The site on this target, an HPr domain-containing protein from Eubacteriales, sets a mixed chemical problem. Its centre is greasy: L47 and F50 stand out from a short helix, with I46 beside them and V13 and L54 at the edges. Around that patch sit polar and charged groups, including S45, S51, E14, R17, R24 and R37. A binder has to cover the greasy part closely while giving the charged rim suitable partners.

Target sequence: MESTNIRVKLNSVEQVRQFVETMRKYDGDVDVYSSNRNYLVDGKSILGVFSLGLDQELTVKFYNGATESFINTLQPFMLAA

The parent at the outset was a small helical protein. Helix 1 laid V3, A7, L10 and L11 over F50 and L47. Helix 2 added I31, I35 and L39, plus D32, which hydrogen-bonded to S45 and to the backbone of I46 and L47. Helix 3 brought E55 and V58 to the V13 side.

Starting binder sequence: MSVAALAAVLLALILKFASSRKELKRLTQKIDDAIDKALKERAKENGVEPDEEDEDGVSEILMEAIDYVMEALGISQEEFAEAVHEIEKRQ

Here is the predicted structure of the unmutated complex.
Amino acid sequence: MESTNIRVKLNSVEQVRQFVETMRKYDGDVDVYSSNRNYLVDGKSILGVFSLGLDQELTVKFYNGATESFINTLQPFMLAA
Amino acid sequence: MSVAALAAVLLALILKFASSRKELKRLTQKIDDAIDKALKERAKENGVEPDEEDEDGVSEILMEAIDYVMEALGISQEEFAEAVHEIEKRQ
Repeated sequence: MESTNIRVKLNSVEQVRQFVETMRKYDGDVDVYSSNRNYLVDGKSILGVFSLGLDQELTVKFYNGATESFINTLQPFMLAA
Repeated sequence: MSVAALAAVLLALILKFASSRKELKRLTQKIDDAIDKALKERAKENGVEPDEEDEDGVSEILMEAIDYVMEALGISQEEFAEAVHEIEKRQ
């Protein structure tokens, strides 16, 4: 099963909180990283996601793939595909 | 110092100075829980509208967490200054 990548942008502290809360519902491993940074953080860690910064284009990597229904819950955070 | 910079300094301190993976996970989880709780409480108190002061609130939590981690792990002011310097170089 291939990994799934999506692009998100978090413009406020509340969006970060909601994003991490949503990520914690994913059944599997998920990492997040910025294209401008040389490290990945646990997408289920609010401290980790904050360390990447607000208003940054982030890549979310779902190691076990993500269902269409789960990805739809992320629509408020997603950049236009 | 931005929320992102404070969070990065805090993680760098934990990664460099925690004595075990168990201690690293414990500290990281404790801080995650504190941030999550504080943000939920702010949303409840502010009602329906987000507050621009939420970033200031997270910054305060992170500064307190840095103080806590420095005491818990015995981190010197010189070691802290080095970690801050390394984060500022990354921009």

All structures and outcomes here are computed, not measured; they are what a prediction model expects, and real binding may differ.

Round 1: V3I + T28V + D51S + R90M

V3, on helix 1, rested against the target's F50. T28, on helix 2, only brushed S45, and R90, near the C-terminus, only brushed Y39. D51, in the loop before helix 3, had no steady contact. With the parent as the baseline, the four swaps together were predicted to raise affinity for the target, and they were carried forward. I3 still sat on F50, V28 stayed at the edge of S45, and M90 let go of Y39. Isoleucine offers F50 a little more greasy surface than valine, which may have helped, but the round cannot separate the four.

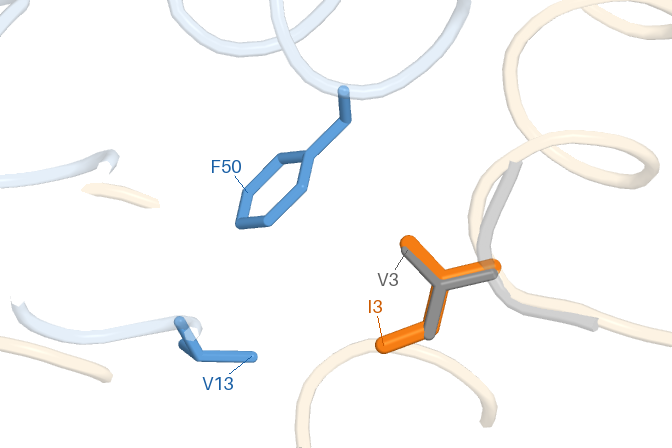
V3I in close-up, with the old side chain in gray, the new one in orange and the target's V13 and F50 in blue. Dashes in these pictures mark polar contacts in a single prediction; the text follows the consensus of the predictions, so the two can differ.

Round 2: A4P + V28A + K40Q + Q91I

A4, on helix 1, lightly touched F50, S51 and G53. V28 grazed S45, K40 on helix 2 grazed R17, and Q91 at the C-terminal end grazed R37. With these four swaps, the binder appeared in the model to bind the target much less tightly, so the parent stayed. P4 now leaned on G53, A28 lost its touch on S45, and D32 lost its hydrogen bond to the backbone of I46. Proline fits poorly within most helices, so A4P is a plausible culprit, though not an isolated one.

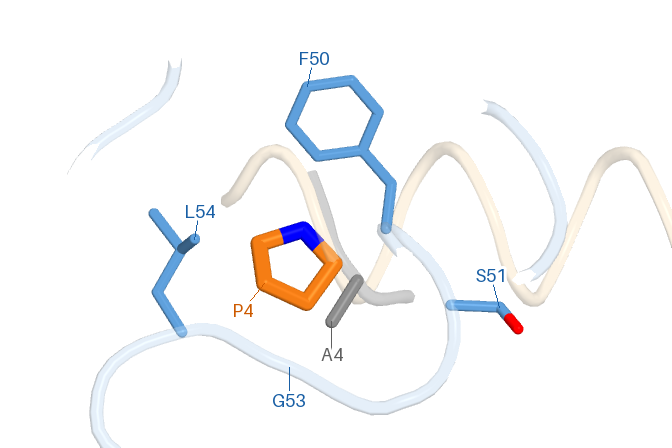
A4P in close-up, with the target's F50, S51, G53 and L54.

Round 3: L39I + E53V

L39, on helix 2, lay across the target's V13, R17 and F50. E53, in the loop before helix 3, touched nothing steadily. The predicted effect of the pair on binding, judged against the parent, was an improvement, and both swaps were kept. I39 now contacted R17 alone, while V53 skimmed V13. Elsewhere, I3 reached L54, S51 met E14 and E55 met L54. Losing a negative charge beside greasy V13 may have suited the site, but the gains could owe as much to I39.

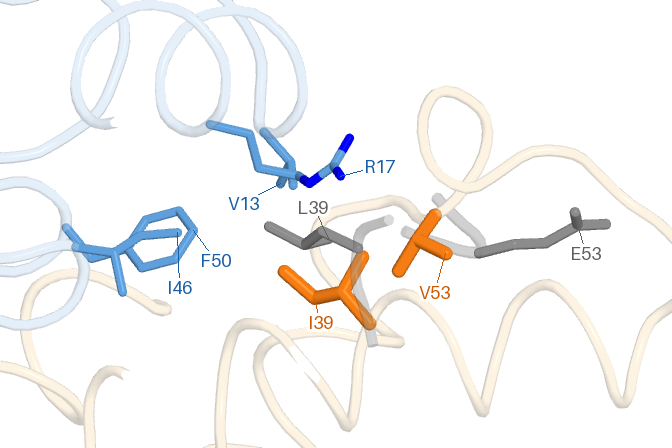
L39I and E53V in close-up, with the target's V13, R17, I46 and F50.

Round 4: A8S + P50L

A8, on helix 1, lightly touched S51 of the target. P50, in the loop before helix 3, lightly touched E14 and R17. The modelled interface of the double mutant was likely about equal to the parent's, so neither swap was carried forward. S8 formed a hydrogen bond to the backbone of S51, and L50 settled against R17. The added contacts did not show up as a predicted gain, and the contacts do not say why.

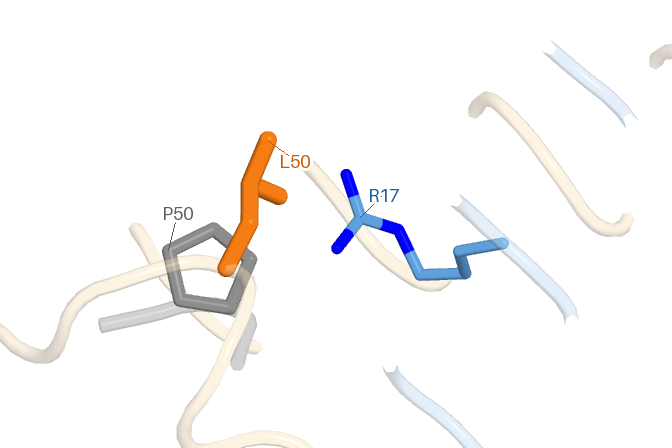
P50L in close-up, with the target's R17.

Round 5: P50F + E55K

P50 still had its light touch on E14 and R17, and E55, at the start of helix 3, rested on L54. The double mutant was predicted to bind the target far less avidly than the parent, which stayed in place. F50 of the binder moved against E14, and K55 had only slight contact with V13 and L54. I39 gained the target's F50, but I3 lost L54, S51 lost E14, and D36 lost its salt bridge with R24. A bulky aromatic ring beside a charged glutamate is a poor match and may have contributed, as may the reversed charge at 55.

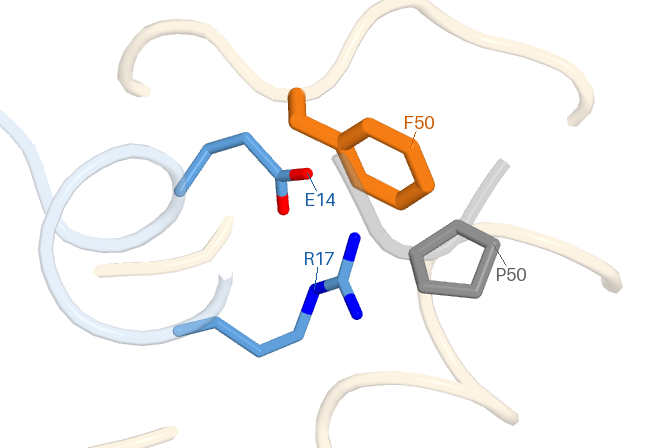
P50F in close-up, with the old binder laid onto the new pose and the target's E14 and R17 shown.

Round 6: A7W + D54W

A7, on helix 1, sat directly against F50 and S51. D54, in the loop leading into helix 3, skimmed V13. Modelling suggested that, upon this pair of swaps, the binder lost a great deal of affinity for the target; the parent stayed. The model did not settle on a trustworthy placement, so there are no new contacts to read. Tryptophan is far larger than alanine, and a lack of room at position 7 is a reasonable guess.

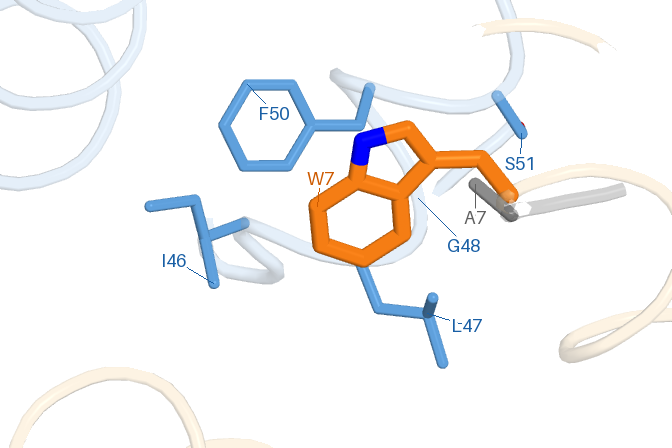
A7W laid onto the earlier design's pose, with the target's I46, L47, G48, F50 and S51.

Round 7: I3D + I31T

I3 covered F50 and L54 from helix 1, and I31 covered L47 from helix 2. With the parent as the baseline, this pair was predicted to lower affinity for the target sharply, and it was dropped. Again no reliable interface emerged. Both swaps took greasy surface away from greasy partners, and I3D also put a charge there, which probably made the site costly to cover.

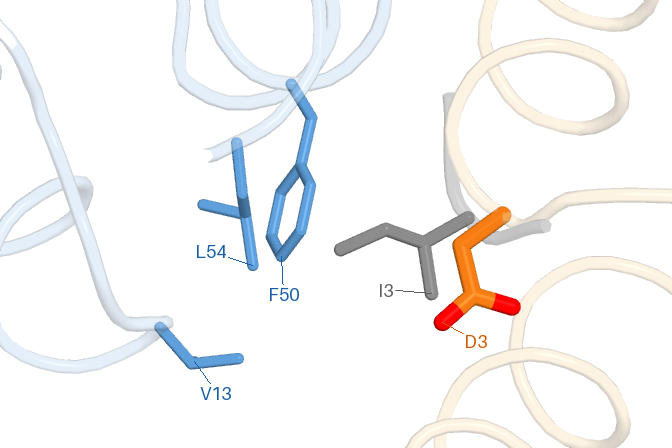
I3D in close-up, with the target's V13, F50 and L54.

Round 8: A7L + Q91L

A7 was in contact with F50 and S51, while Q91 made a slight contact with R37. With both swaps, the binder appeared in the model to bind the target far less tightly, and the parent was unchanged. The placement was too uncertain to give contacts. Leucine is greasy like the target's F50, so polarity is an unlikely problem at position 7; its extra size is a likelier one.

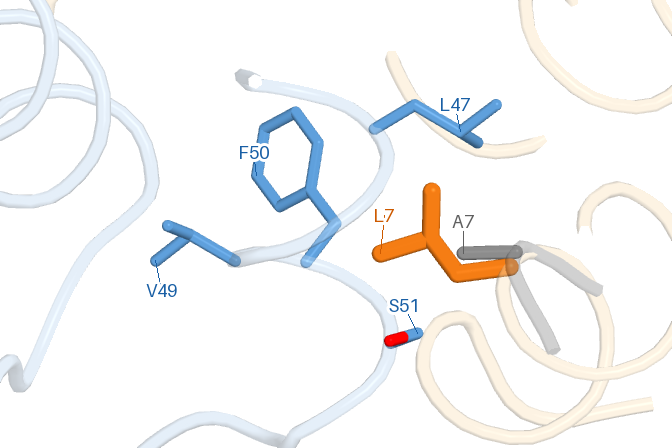
A7L laid onto the earlier design's pose, with the target's L47, V49, F50 and S51.

Round 9: A7Q + I14F + I39R + E55L

A7 touched F50 and S51, I14 on helix 1 brushed L47, I39 lay against R17, and E55 lay against L54. The predicted effect of the four swaps on binding, judged against the parent, was a large reduction, and none was kept. No dependable pose was found. I39R would set a positive charge where the parent met the target's R17, so repulsion is a fair suspicion, alongside the larger side chain at position 7.

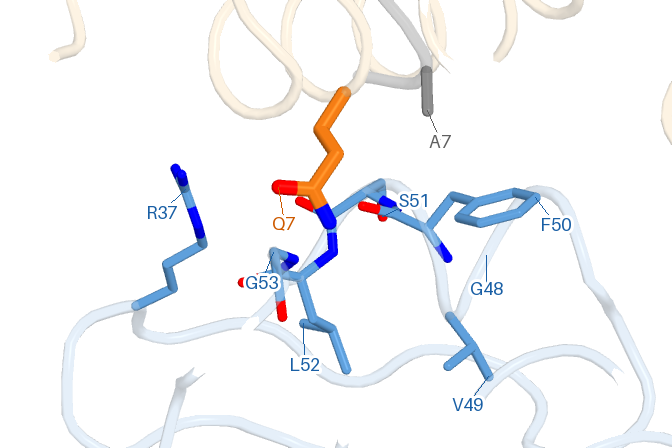
A7Q laid onto the earlier design's pose, with the target's R37, G48, V49, F50, S51, L52 and G53.

Round 10: D54T + Q91H

D54 had its slight contact with V13, and Q91 its slight contact with R37. The modelled interface of the double mutant was likely worse than the parent's, so the parent stayed. T54 lost its steady contact, H91 still only grazed R37, and I3 no longer reached L54. These small changes at the rim do not clearly explain the drop.

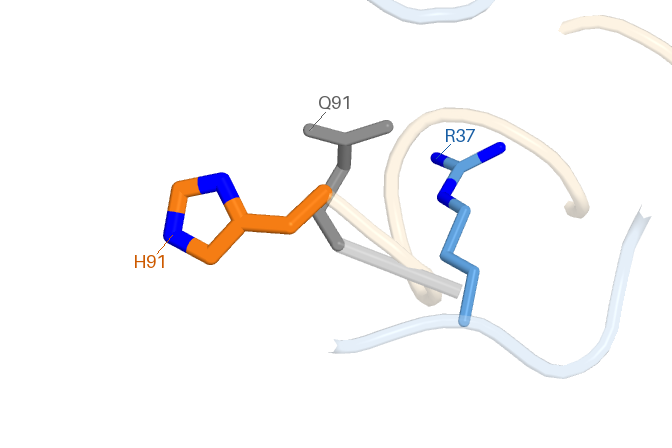
Q91H in close-up, with the target's R37.

Round 11: D32Q + I39W

D32, on helix 2, hydrogen-bonded to S45 and to the backbone of I46 and L47. I39 rested on R17. The double mutant was predicted to bind the target less avidly than the parent, which was retained. Q32 kept its bond to S45 but lost those to the backbone. W39 spread over V13, R17, I46 and F50, yet I3 and E55 lost L54, and I31 lost L47. The missing hydrogen bonds are a likely part of the cost, though W39 may share it.

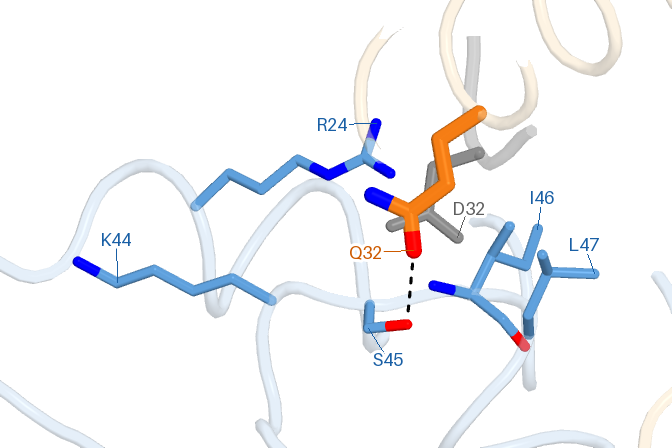
D32Q in close-up, with the target's R24, K44, S45, I46 and L47.

Round 12: L10I + V58W

L10, on helix 1, sat on L47, and V58, on helix 3, sat on V13 and F50. Modelling suggested that, upon these swaps, the binder lost affinity for the target, so the parent stayed. I10 held L47, and W58 covered V13, R17, I46 and F50. L11 also gained S51, but I3 lost L54, I35 lost L47 and I39 lost R17. The bulk of tryptophan may have pushed neighbouring parts out of place.

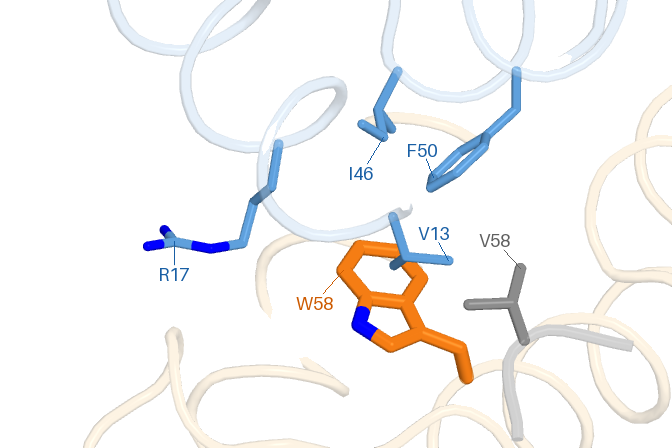
V58W in close-up, with the target's V13, R17, I46 and F50.

Round 13: E52K + D54S

E52, in the loop before helix 3, had no steady contact, and D54 skimmed V13. With the parent as the baseline, the pair was predicted to lower affinity for the target by a wide margin, and it was not kept. K52 did form a salt bridge with E14, as opposite charges can. S54 lost V13, and I3 lost L54. The contacts do not account for so large a fall.

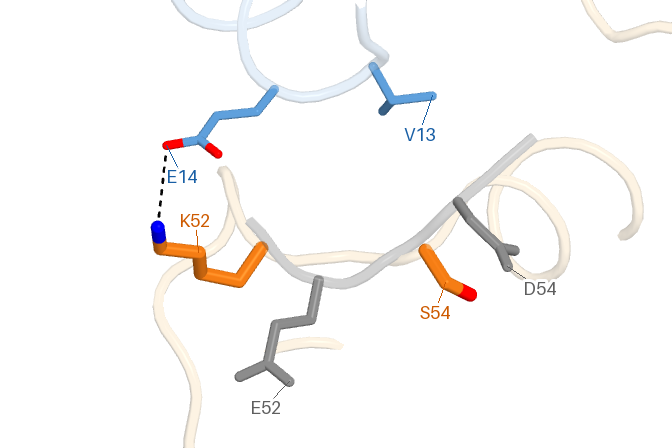
E52K and D54S in close-up, with the target's V13 and E14.

Round 14: L11E + S51D

L11, on helix 1, covered L47, and the binder's S51 lay against E14. With these swaps, the binder appeared in the model to bind the target much less tightly, and the parent held. E11 stayed near L47 and hydrogen-bonded to the target's S51. D51 formed a salt bridge with R17 and a hydrogen bond to Q18, but also faced the like charge of E14. I31 lost L47. A charge set against greasy L47 probably outweighed the new polar contacts.

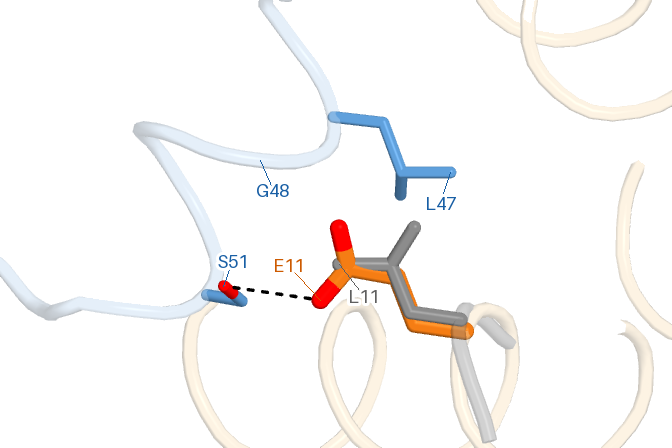
L11E in close-up, with the target's L47, G48 and S51.

Round 15: A4Y + I35M

A4 lightly touched F50, S51 and G53, and I35, on helix 2, covered I46 and L47. The predicted effect of the pair on binding, judged against the parent, was a large reduction, so neither swap was kept. The model gave no placement worth reading. Tyrosine is much bulkier than alanine and may not have fitted at position 4, but I35M could also be involved.

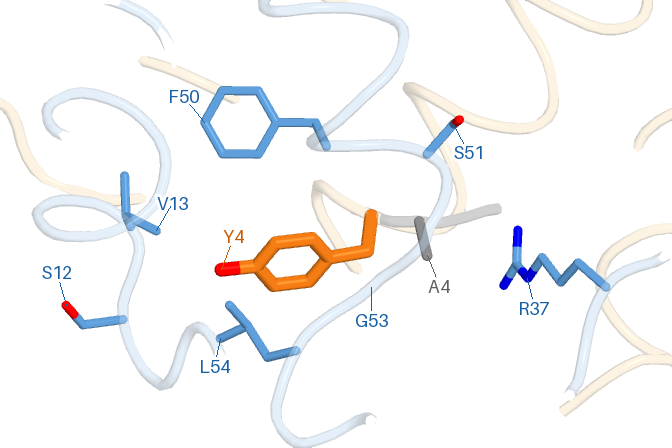
A4Y in close-up, with the target's S12, V13, R37, F50, S51, G53 and L54.

Round 16: L11T + D36E + I39F + D54L

L11 covered L47, D36 on helix 2 held a salt bridge with R24, I39 lay on R17, and D54 grazed V13. The modelled interface of the quadruple mutant was likely far worse than the parent's, and the parent stayed. T11 had only slight contact with L47 and S51, and E36 merely brushed R24 and I46. F39 reached V13, R17 and I46, while L54 of the binder touched nothing steadily. E55 traded the target's L54 for V13, I3 lost L54 and I35 lost L47. Less greasy cover on L47 is one likely reason among several.

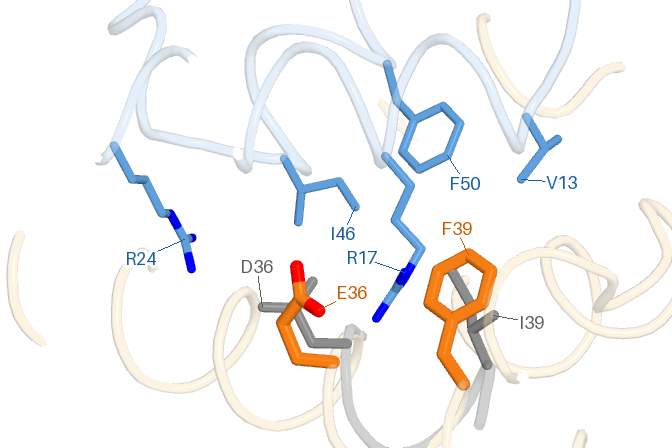
I39F and D36E in close-up, with the target's V13, R17, R24, I46 and F50.

Round 17: L11V + I31F + D32L + S51Y

L11 and I31 both covered L47, D32 held its hydrogen bonds to S45 and to the backbone of I46 and L47, and S51 lay on E14. The quadruple mutant was predicted to bind the target far less avidly than the parent, which stayed. No pose was reliable enough to read. D32L removes a side chain that could make those hydrogen bonds, a probable loss, though three other swaps came with it.

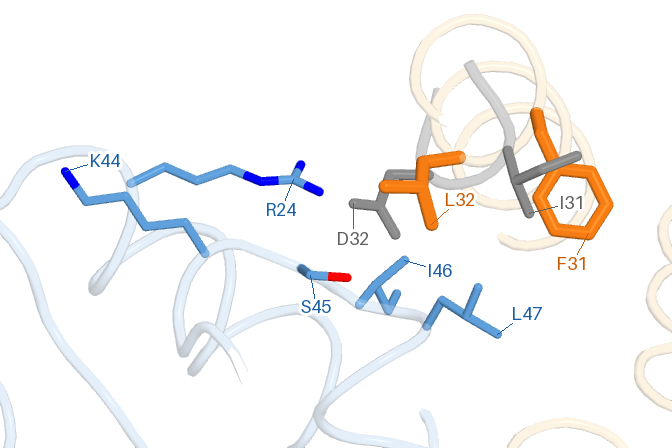
D32L and I31F laid onto the earlier design's pose, with the target's R24, K44, S45, I46 and L47.

Where the parent ended

The best design was the parent from round 3: the start plus V3I, T28V, L39I, D51S, E53V and R90M. It was predicted to bind far better than the start, with a confidently modelled interface.

Final binder sequence: MSIAALAAVLLALILKFASSRKELKRLVQKIDDAIDKAIKERAKENGVEPSEVDEDGVSEILMEAIDYVMEALGISQEEFAEAVHEIEKMQ

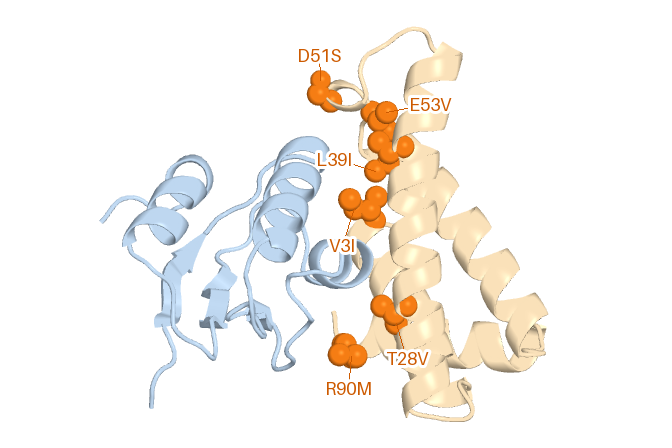
The whole final complex, with the target in pale blue, the binder in pale orange and the side chains that differ from the start as orange spheres.

What this site wants from a binder

The predictions favor a compact greasy face over L47 and F50. Positions 10, 11, 31 and 35 cover L47 and call for medium-sized greasy side chains; every swap tried there fell in rank, always in company. Position 3 favors isoleucine, against F50 and L54, and position 58 does well with valine. Position 7 favors alanine: tryptophan, leucine and glutamine each came with a large predicted loss. Position 4 is also best left as alanine.

At position 32, aspartate is favored for its hydrogen bonds to S45 and the neighbouring backbone. At 36, aspartate pairs with R24. Position 39 favors isoleucine; tryptophan and phenylalanine touched more of the target but came in losing sets, as did arginine.

In the loop before helix 3, serine at 51 beside E14 looks safer than aspartate or tyrosine, and aspartate at 54 is best kept. Glutamate at 55 looks better than lysine or leucine. Most swaps came in groups, so these are leanings rather than proofs. The main things to avoid are charge against the greasy centre, bulk where alanine sits, and trusting a new contact to mean tighter predicted binding.